# Side chains at the interface of a minibinder and a PadR regulator

Target, a PadR N-terminal domain-containing transcription regulator from Lactobacillaceae: MAIQMSSELLDGCVLAVLDQEDYYGYALTQRIQATISVSESTLYPVLRRLKNNQFVTTYDQPYQGRNRRYYQITAQGRDELTRIRQDWVIFQANIDALLKER

Starting design, an 84-residue minibinder: SHLSPDATEEEKREHARELFRDFLREMERLLEEELRTGSISEEEYRRQYRDVKQFVAELFLDAGLEPEEVEEIVEEVREERRRQ

Predicted starting complex, target first:
Amino acid sequence: MAIQMSSELLDGCVLAVLDQEDYYGYALTQRIQATISVSESTLYPVLRRLKNNQFVTTYDQPYQGRNRRYYQITAQGRDELTRIRQDWVIFQANIDALLKER
Amino acid sequence: SHLSPDATEEEKREHARELFRDFLREMERLLEEELRTGSISEEEYRRQYRDVKQFVAELFLDAGLEPEEVEEIVEEVREERRRQ
Repeated sequence: MAIQMSSELLDGCVLAVLDQEDYYGYALTQRIQATISVSESTLYPVLRRLKNNQFVTTYDQPYQGRNRRYYQITAQGRDELTRIRQDWVIFQANIDALLKER
Repeated sequence: SHLSPDATEEEKREHARELFRDFLREMERLLEEELRTGSISEEEYRRQYRDVKQFVAELFLDAGLEPEEVEEIVEEVREERRRQ
């Protein structure tokens, strides 16, 4: 059984990717899945939560007769990303203190 | 995914169709549970169902499914829910 990621860490991963550039849904999913093992059905609730909390906004661009929805981090999202990074540093140090070999 | 690295293009496409059905069913179950528990209103449920459907459809169009396949699967899953 693999170590599970918390929703806070998943939020942070998505925000960190979006902090680099805007992505449409498929491209964002592929970008995350290139690094961590998560399903699309796990990622959609993350995107929904981030949008509902105003950490992410969306805009549409035309693509081949249809719209592609792009996700974009907001200023509040960058603040949340900063907070998650700080939490991760502390969490990682605490876990390392217990799991590291002597 | 359980898809072999040596899978044919047809096998890859059929696998993508299966993922699409399962993803859409899973998201519908999520929204229906939220409606049942009162976490969202009926109006919010309709809005979010539309958003989920659009997200899932766009994902698989970009993954290479044809528009007709996407429309067929969306309607198939919707009909399943209506029948209970």

The site combined a helical surface of the target, including Tyr26, Glu40, Ser41, Tyr44 and Arg48, with strands bearing Arg66, Arg68, Arg69 and Tyr71. The binder's first helix lay against the target's Ser41, while its second ran from the target's Arg48 across Tyr44 to Tyr26 and Arg66. All structures and effects described here were computed, and none was confirmed by experiment.

Each step was compared with the working design, the best so far. Replacements always refer to the binder.

## The surface around Tyr44 and its borders

The first step, F55L with L61Y, ranked far worse and was discarded. Binder Phe55 had rested against the target's Tyr44, Leu47 and Tyr71, and binder Leu61 against Arg66. The variant could not be placed reliably on the target. A smaller side chain in the aromatic patch or a bulkier one beside Arg66 could have been responsible.

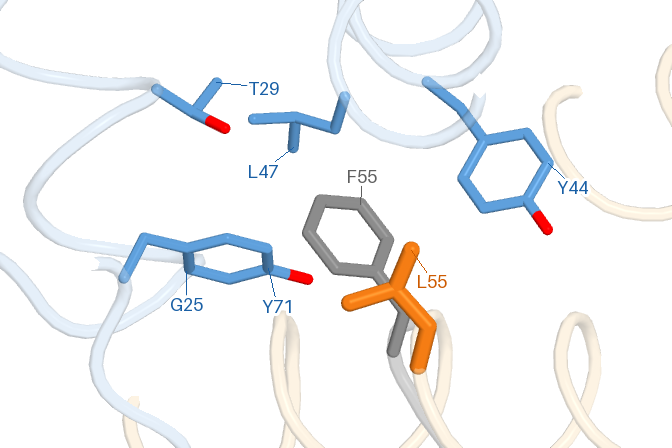
F55L near target Tyr44, Leu47 and Tyr71, with the old side chain gray, the new one orange and target residues blue. These views use one predicted model apiece and draw its polar contacts as dashes; the text goes by what most predictions agree on, which may be fewer bonds.

The pair F23K and E26S was strongly disfavored by the calculation. Binder Phe23 had covered the target's Glu40, Ser41 and Tyr44, whereas lysine reached only Glu40, forming a salt bridge. Binder Ser26 hardly met the target's Ser41, to which glutamate had hydrogen-bonded. New polar contacts elsewhere apparently could not repay these losses, and the starting design was kept.

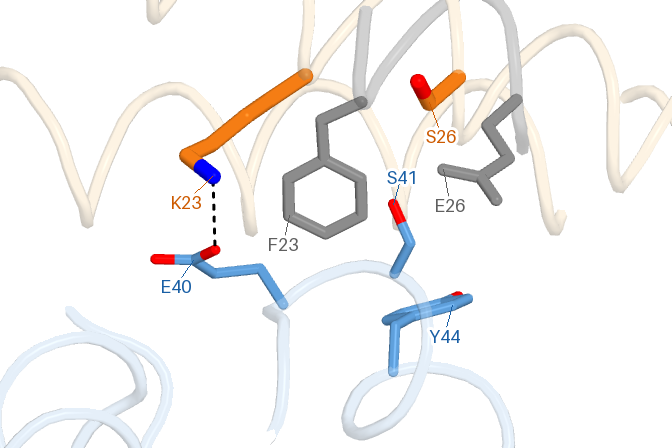
F23K and E26S with target Glu40, Ser41 and Tyr44.

L61G alone ranked worse and was dropped. Glycine only grazed the target's Arg66, and binder Asp62 and Ala63 lost their packing on the target's Tyr24 and Tyr26, respectively. Since glycine favors a flexible backbone, it may have loosened this end of the helix.

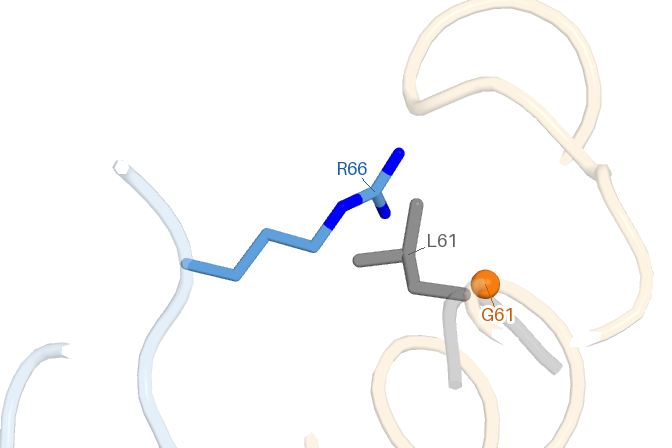
L61G beside target Arg66.

Together, L19K and V52A ranked better and gave the new working design. Binder Leu19 had made no lasting contact, but lysine formed a salt bridge with the target's Glu40, this time with binder Phe23 still in place. Binder Ala52 lay against the target's Tyr44 as valine had, although binder Phe55 left Tyr71. Either the charge pair or the smaller side chain could have supplied the gain.

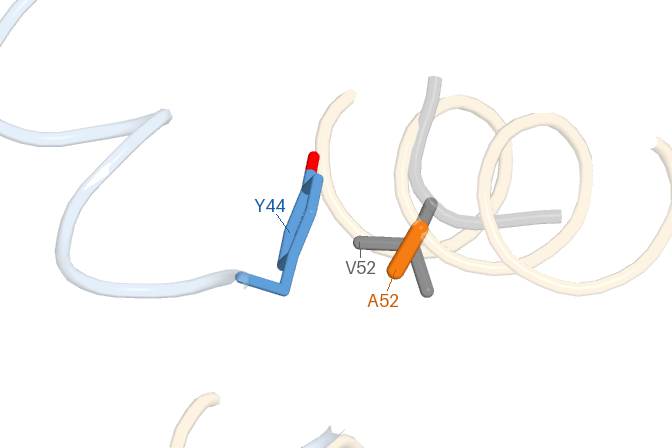
V52A against target Tyr44.

## The side facing Tyr26 and the strands

E58D left the ranking essentially unchanged and was not adopted. Binder Glu58 had hydrogen-bonded to the backbone of the target's Arg69, while the shorter aspartate merely brushed Arg66 and Asn67. That bond seemed to contribute little.

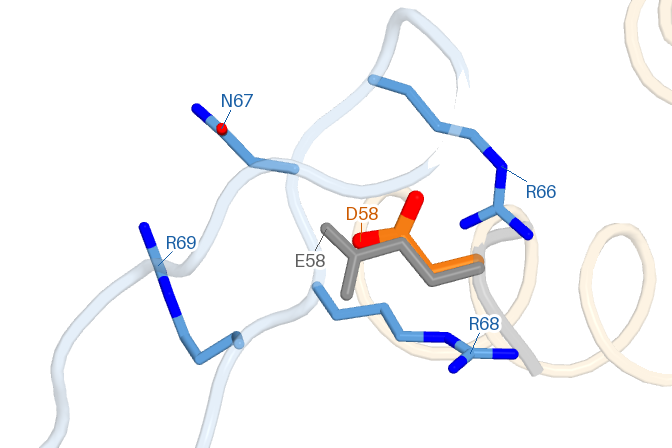
E58D near target Arg66, Asn67, Arg68 and Arg69.

The calculation disfavored L59F combined with D62N, and neither was kept. Binder Phe59 retained leucine's contacts with the target's Tyr26 and Glu40 and also touched Thr29. Neutral Asn62 stayed on the target's Tyr26 but gave up aspartate's packing on Tyr24 and its salt bridges to Arg66 and Arg68. Lost charge pairing was a plausible cost, though the larger ring could also have mattered.

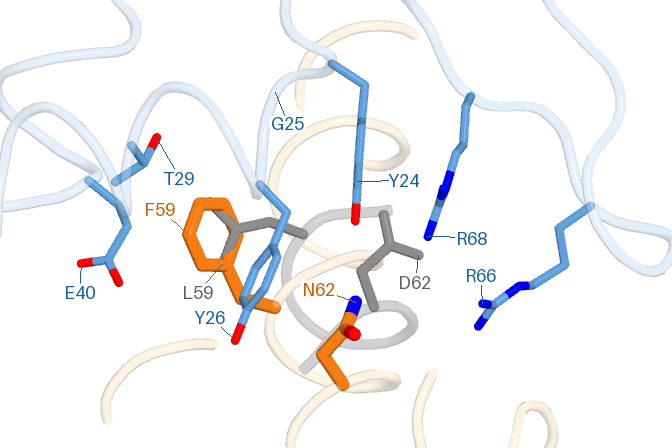
L59F and D62N with target Tyr24, Tyr26, Thr29, Glu40, Arg66 and Arg68.

Tried on the updated working design, L61G again ranked worse and was set aside. Leucine's contact with the target's Arg66 vanished, and binder Asp62 and Ala63 once more slipped off Tyr24 and Tyr26. The repetition suggested that leucine helped position its neighbors.

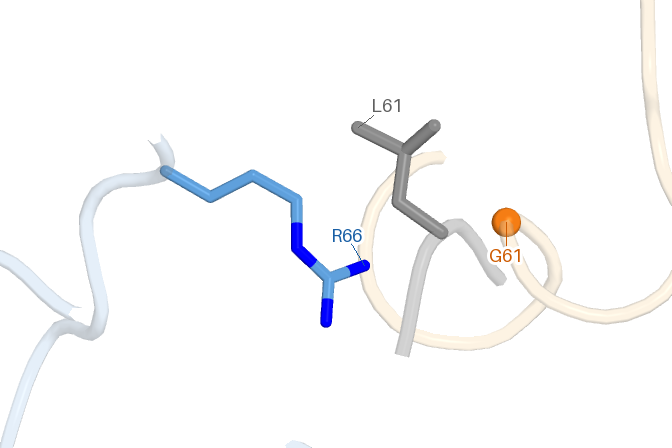
L61G and target Arg66.

## Ser41 and Arg48

E26K ranked about the same, so glutamate stayed. Binder Lys26 lay against the target's Ser41, as glutamate had, and added a hydrogen bond. A serine hydroxyl can partner either side chain, which may explain the indifference to charge.

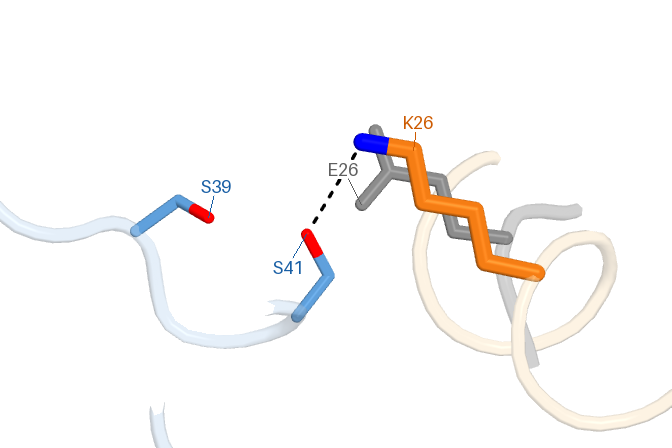
E26K near target Ser39 and Ser41.

Q48R was favored by the calculation and joined Lys19 and Ala52 in the working design. Binder Gln48 had packed against the target's own Arg48 and hydrogen-bonded to it. Arginine kept the packing but brought positive charges together, and binder Glu34 lost its salt bridge to the same target residue. Arginines can stack through their flat guanidinium groups, but the contacts did not clearly explain the gain.

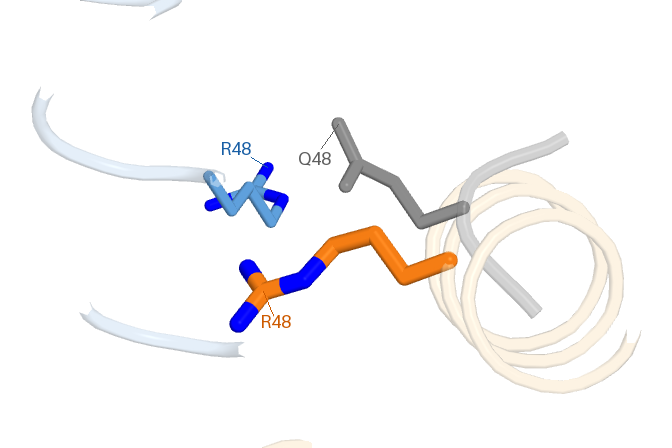
Q48R beside target Arg48.

## Along the binder's second helix

E58R with L59N ranked far worse and was rejected. Binder Arg58, replacing a glutamate that now scarcely reached the target, formed a salt bridge with the target's Asp60 but pressed against the like-charged Arg69. Binder Asn59 touched the target's Gly25 and Tyr26, losing leucine's contacts with Thr29 and Glu40. Both repulsion and a polar amide in place of a hydrophobic side chain were possible causes.

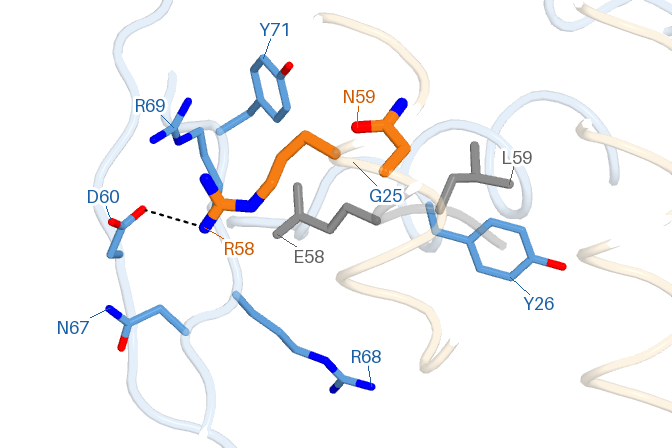
L59N and E58R with target Gly25, Tyr26, Asp60 and Arg69.

A52P was heavily disfavored, and alanine remained. Proline still met the target's Tyr44, but the binder's Met27 lost the target's Pro45, and the Arg48 side chains of the two proteins no longer packed together. Proline cannot donate a backbone hydrogen bond and probably distorted the helix.

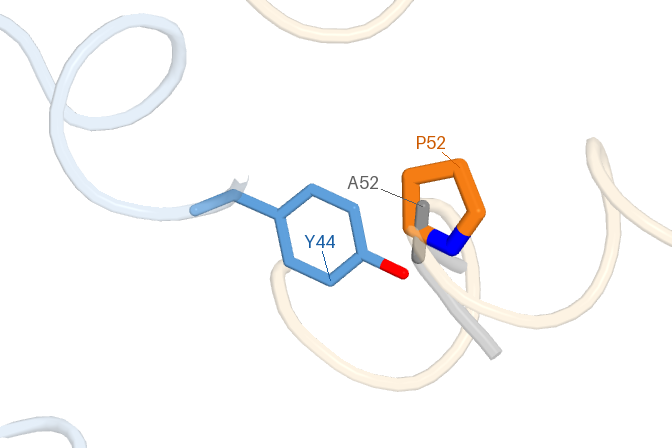
A52P against target Tyr44.

Combining E58D and L61G produced a far worse ranking, and both were discarded. Binder Asp58, like glutamate, made only glancing contact. Binder Leu61 had only skimmed the target's Arg66 in this working design, and glycine gained a backbone hydrogen bond to it. That bond did not offset the cost, which may have come from a less stable helix.

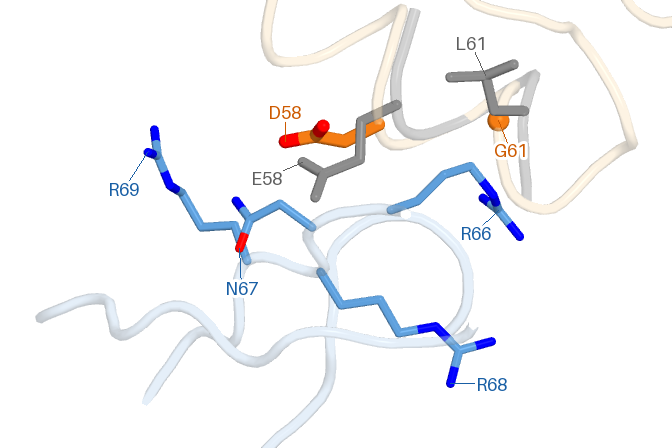
E58D and L61G near target Arg66, Asn67, Arg68 and Arg69.

E26K paired with D62N ranked worse and was not carried forward. Binder Lys26 made little contact with the target's Ser41, and binder Asn62 again lacked the Tyr24 contact and the salt bridges to Arg66 and Arg68. Because E26K alone had been neutral in an earlier working design, removing the negative charge at 62 was the likelier cause.

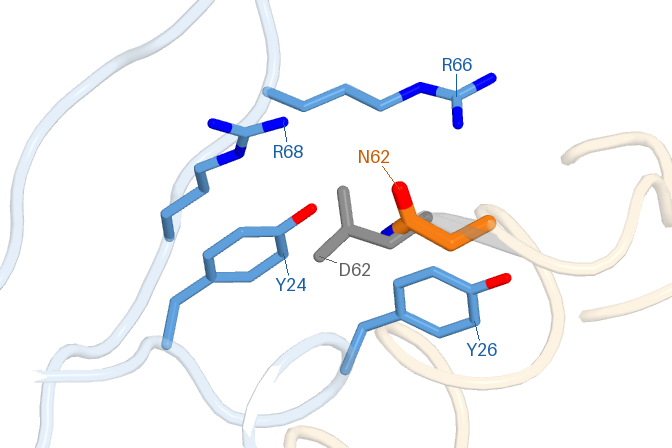
D62N with target Tyr24, Tyr26, Arg66 and Arg68.

By itself, L59F was disfavored, so leucine was retained. The ring stayed on the target's Tyr26 but exchanged Thr29 and Glu40 for Gly25, Leu47 and Tyr71. Farther away, the binder lost contact with the target's Pro45 and Arg48, suggesting that the extra bulk changed how it sat.

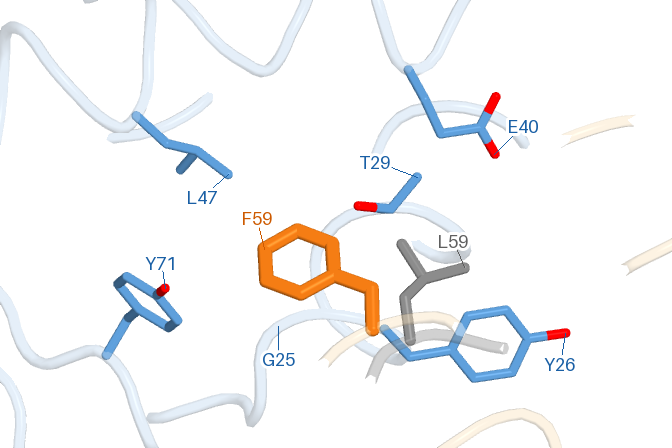
L59F among target Gly25, Tyr26, Thr29, Glu40, Leu47 and Tyr71.

F60M made no appreciable difference to the ranking and was left out. Binder Phe60 had only grazed the target's Glu40, and methionine made no persistent contact, as expected for a hydrophobic exchange at the fringe of the interface.

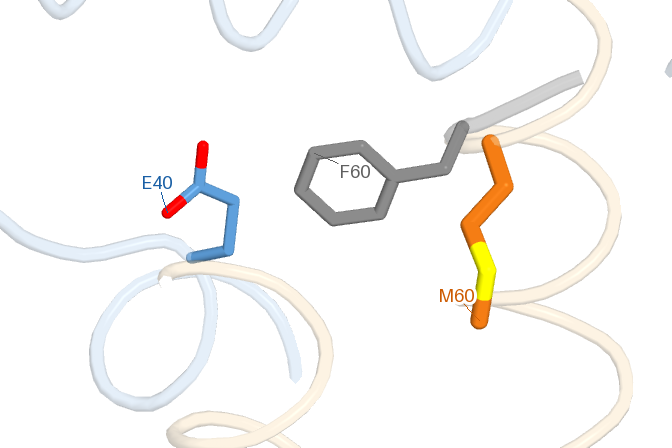
F60M near target Glu40.

D51Y ranked worse and was abandoned. At this binder position, aspartate and tyrosine alike hardly touched the target's Tyr44. The ring gained no aromatic packing, and the contacts left the decline unexplained.

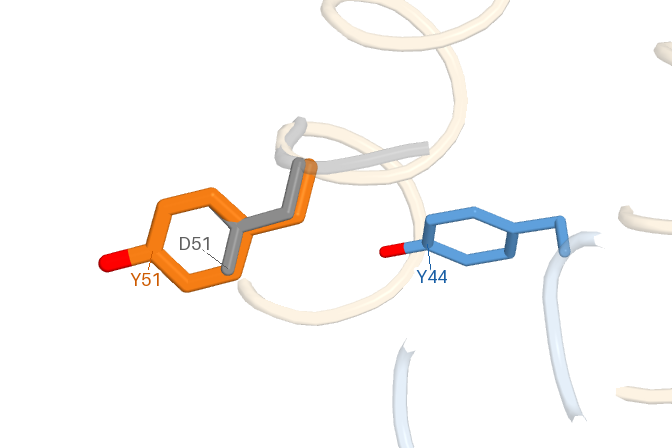
D51Y near target Tyr44.

The calculation strongly disfavored E58D together with L59F, leaving the working design as it was. Binder Asp58 lost even glutamate's faint contacts, and binder Phe59 met the target's Gly25 and Tyr26 without reaching Thr29 or Glu40. The drop exceeded that for L59F alone, so the previously harmless E58D appeared to depend on its neighbors.

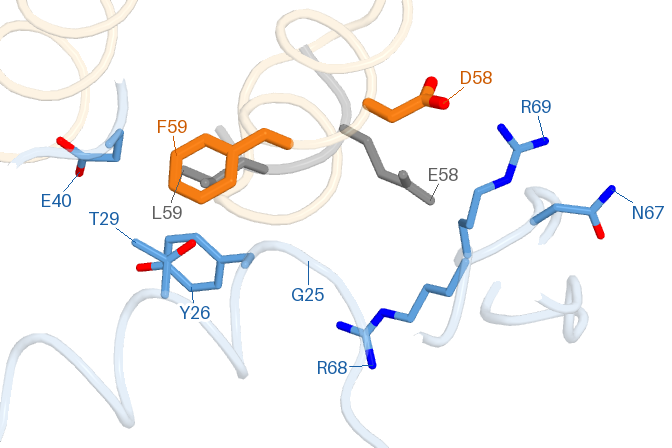
L59F and E58D with target Gly25, Tyr26, Thr29, Glu40 and Arg69.

L61N ranked far worse and was not kept. Where leucine had made slight contact, asparagine packed against the target's Arg66 and hydrogen-bonded to it and to the backbone of Asn67. However, binder Leu59 came off the target's Tyr26, and packing on the target's Pro45 and Arg48 was lost. The local bonds may have been won by shifting the rest of the interface.

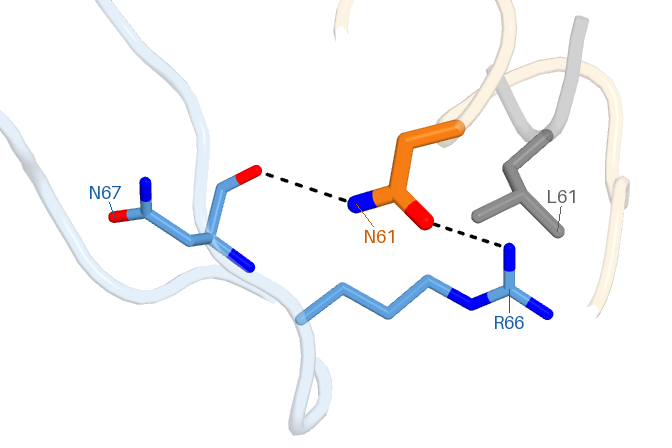
L61N beside target Arg66 and Asn67.

## What the target wants from a binder

The best design carried L19K, V52A and Q48R. It ranked far better than the start, and its interface was predicted with confidence.

Final design: SHLSPDATEEEKREHAREKFRDFLREMERLLEEELRTGSISEEEYRRRYRDAKQFVAELFLDAGLEPEEVEEIVEEVREERRRQ

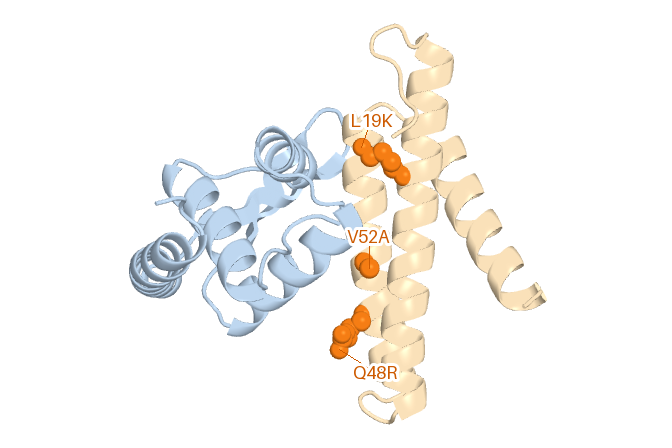
The final complex, with the target pale blue, the binder pale orange and side chains that differ from the start as orange spheres.

The predictions favored a hydrophobic center: binder Phe23, Ala52 and Phe55 around the target's Tyr44, Met27 on Ser41 and Pro45, and Leu59 against Tyr26, Thr29 and Glu40. Around it, they favored binder Lys19 opposite the target's Glu40, Asp62 opposite Arg66 and Arg68, and Arg48 beside the target's Arg48, which also formed a salt bridge with binder Glu44. Of these choices, only Arg48 and Leu59 were shown to be preferable by single replacements that changed the side chain's size or charge. Leucine was also preferred at binder position 61, perhaps for supporting the helix, while 26, 58 and 60 each tolerated an isolated change.

The calculations argued against proline at binder position 52, glycine or asparagine at 61, and aromatic bulk at 51 or 59. Variants that removed Phe23, Phe55 or the charge at 62 also fared poorly, though each carried a second replacement. New hydrogen bonds and salt bridges generally failed to improve the predicted interface when established packing was lost.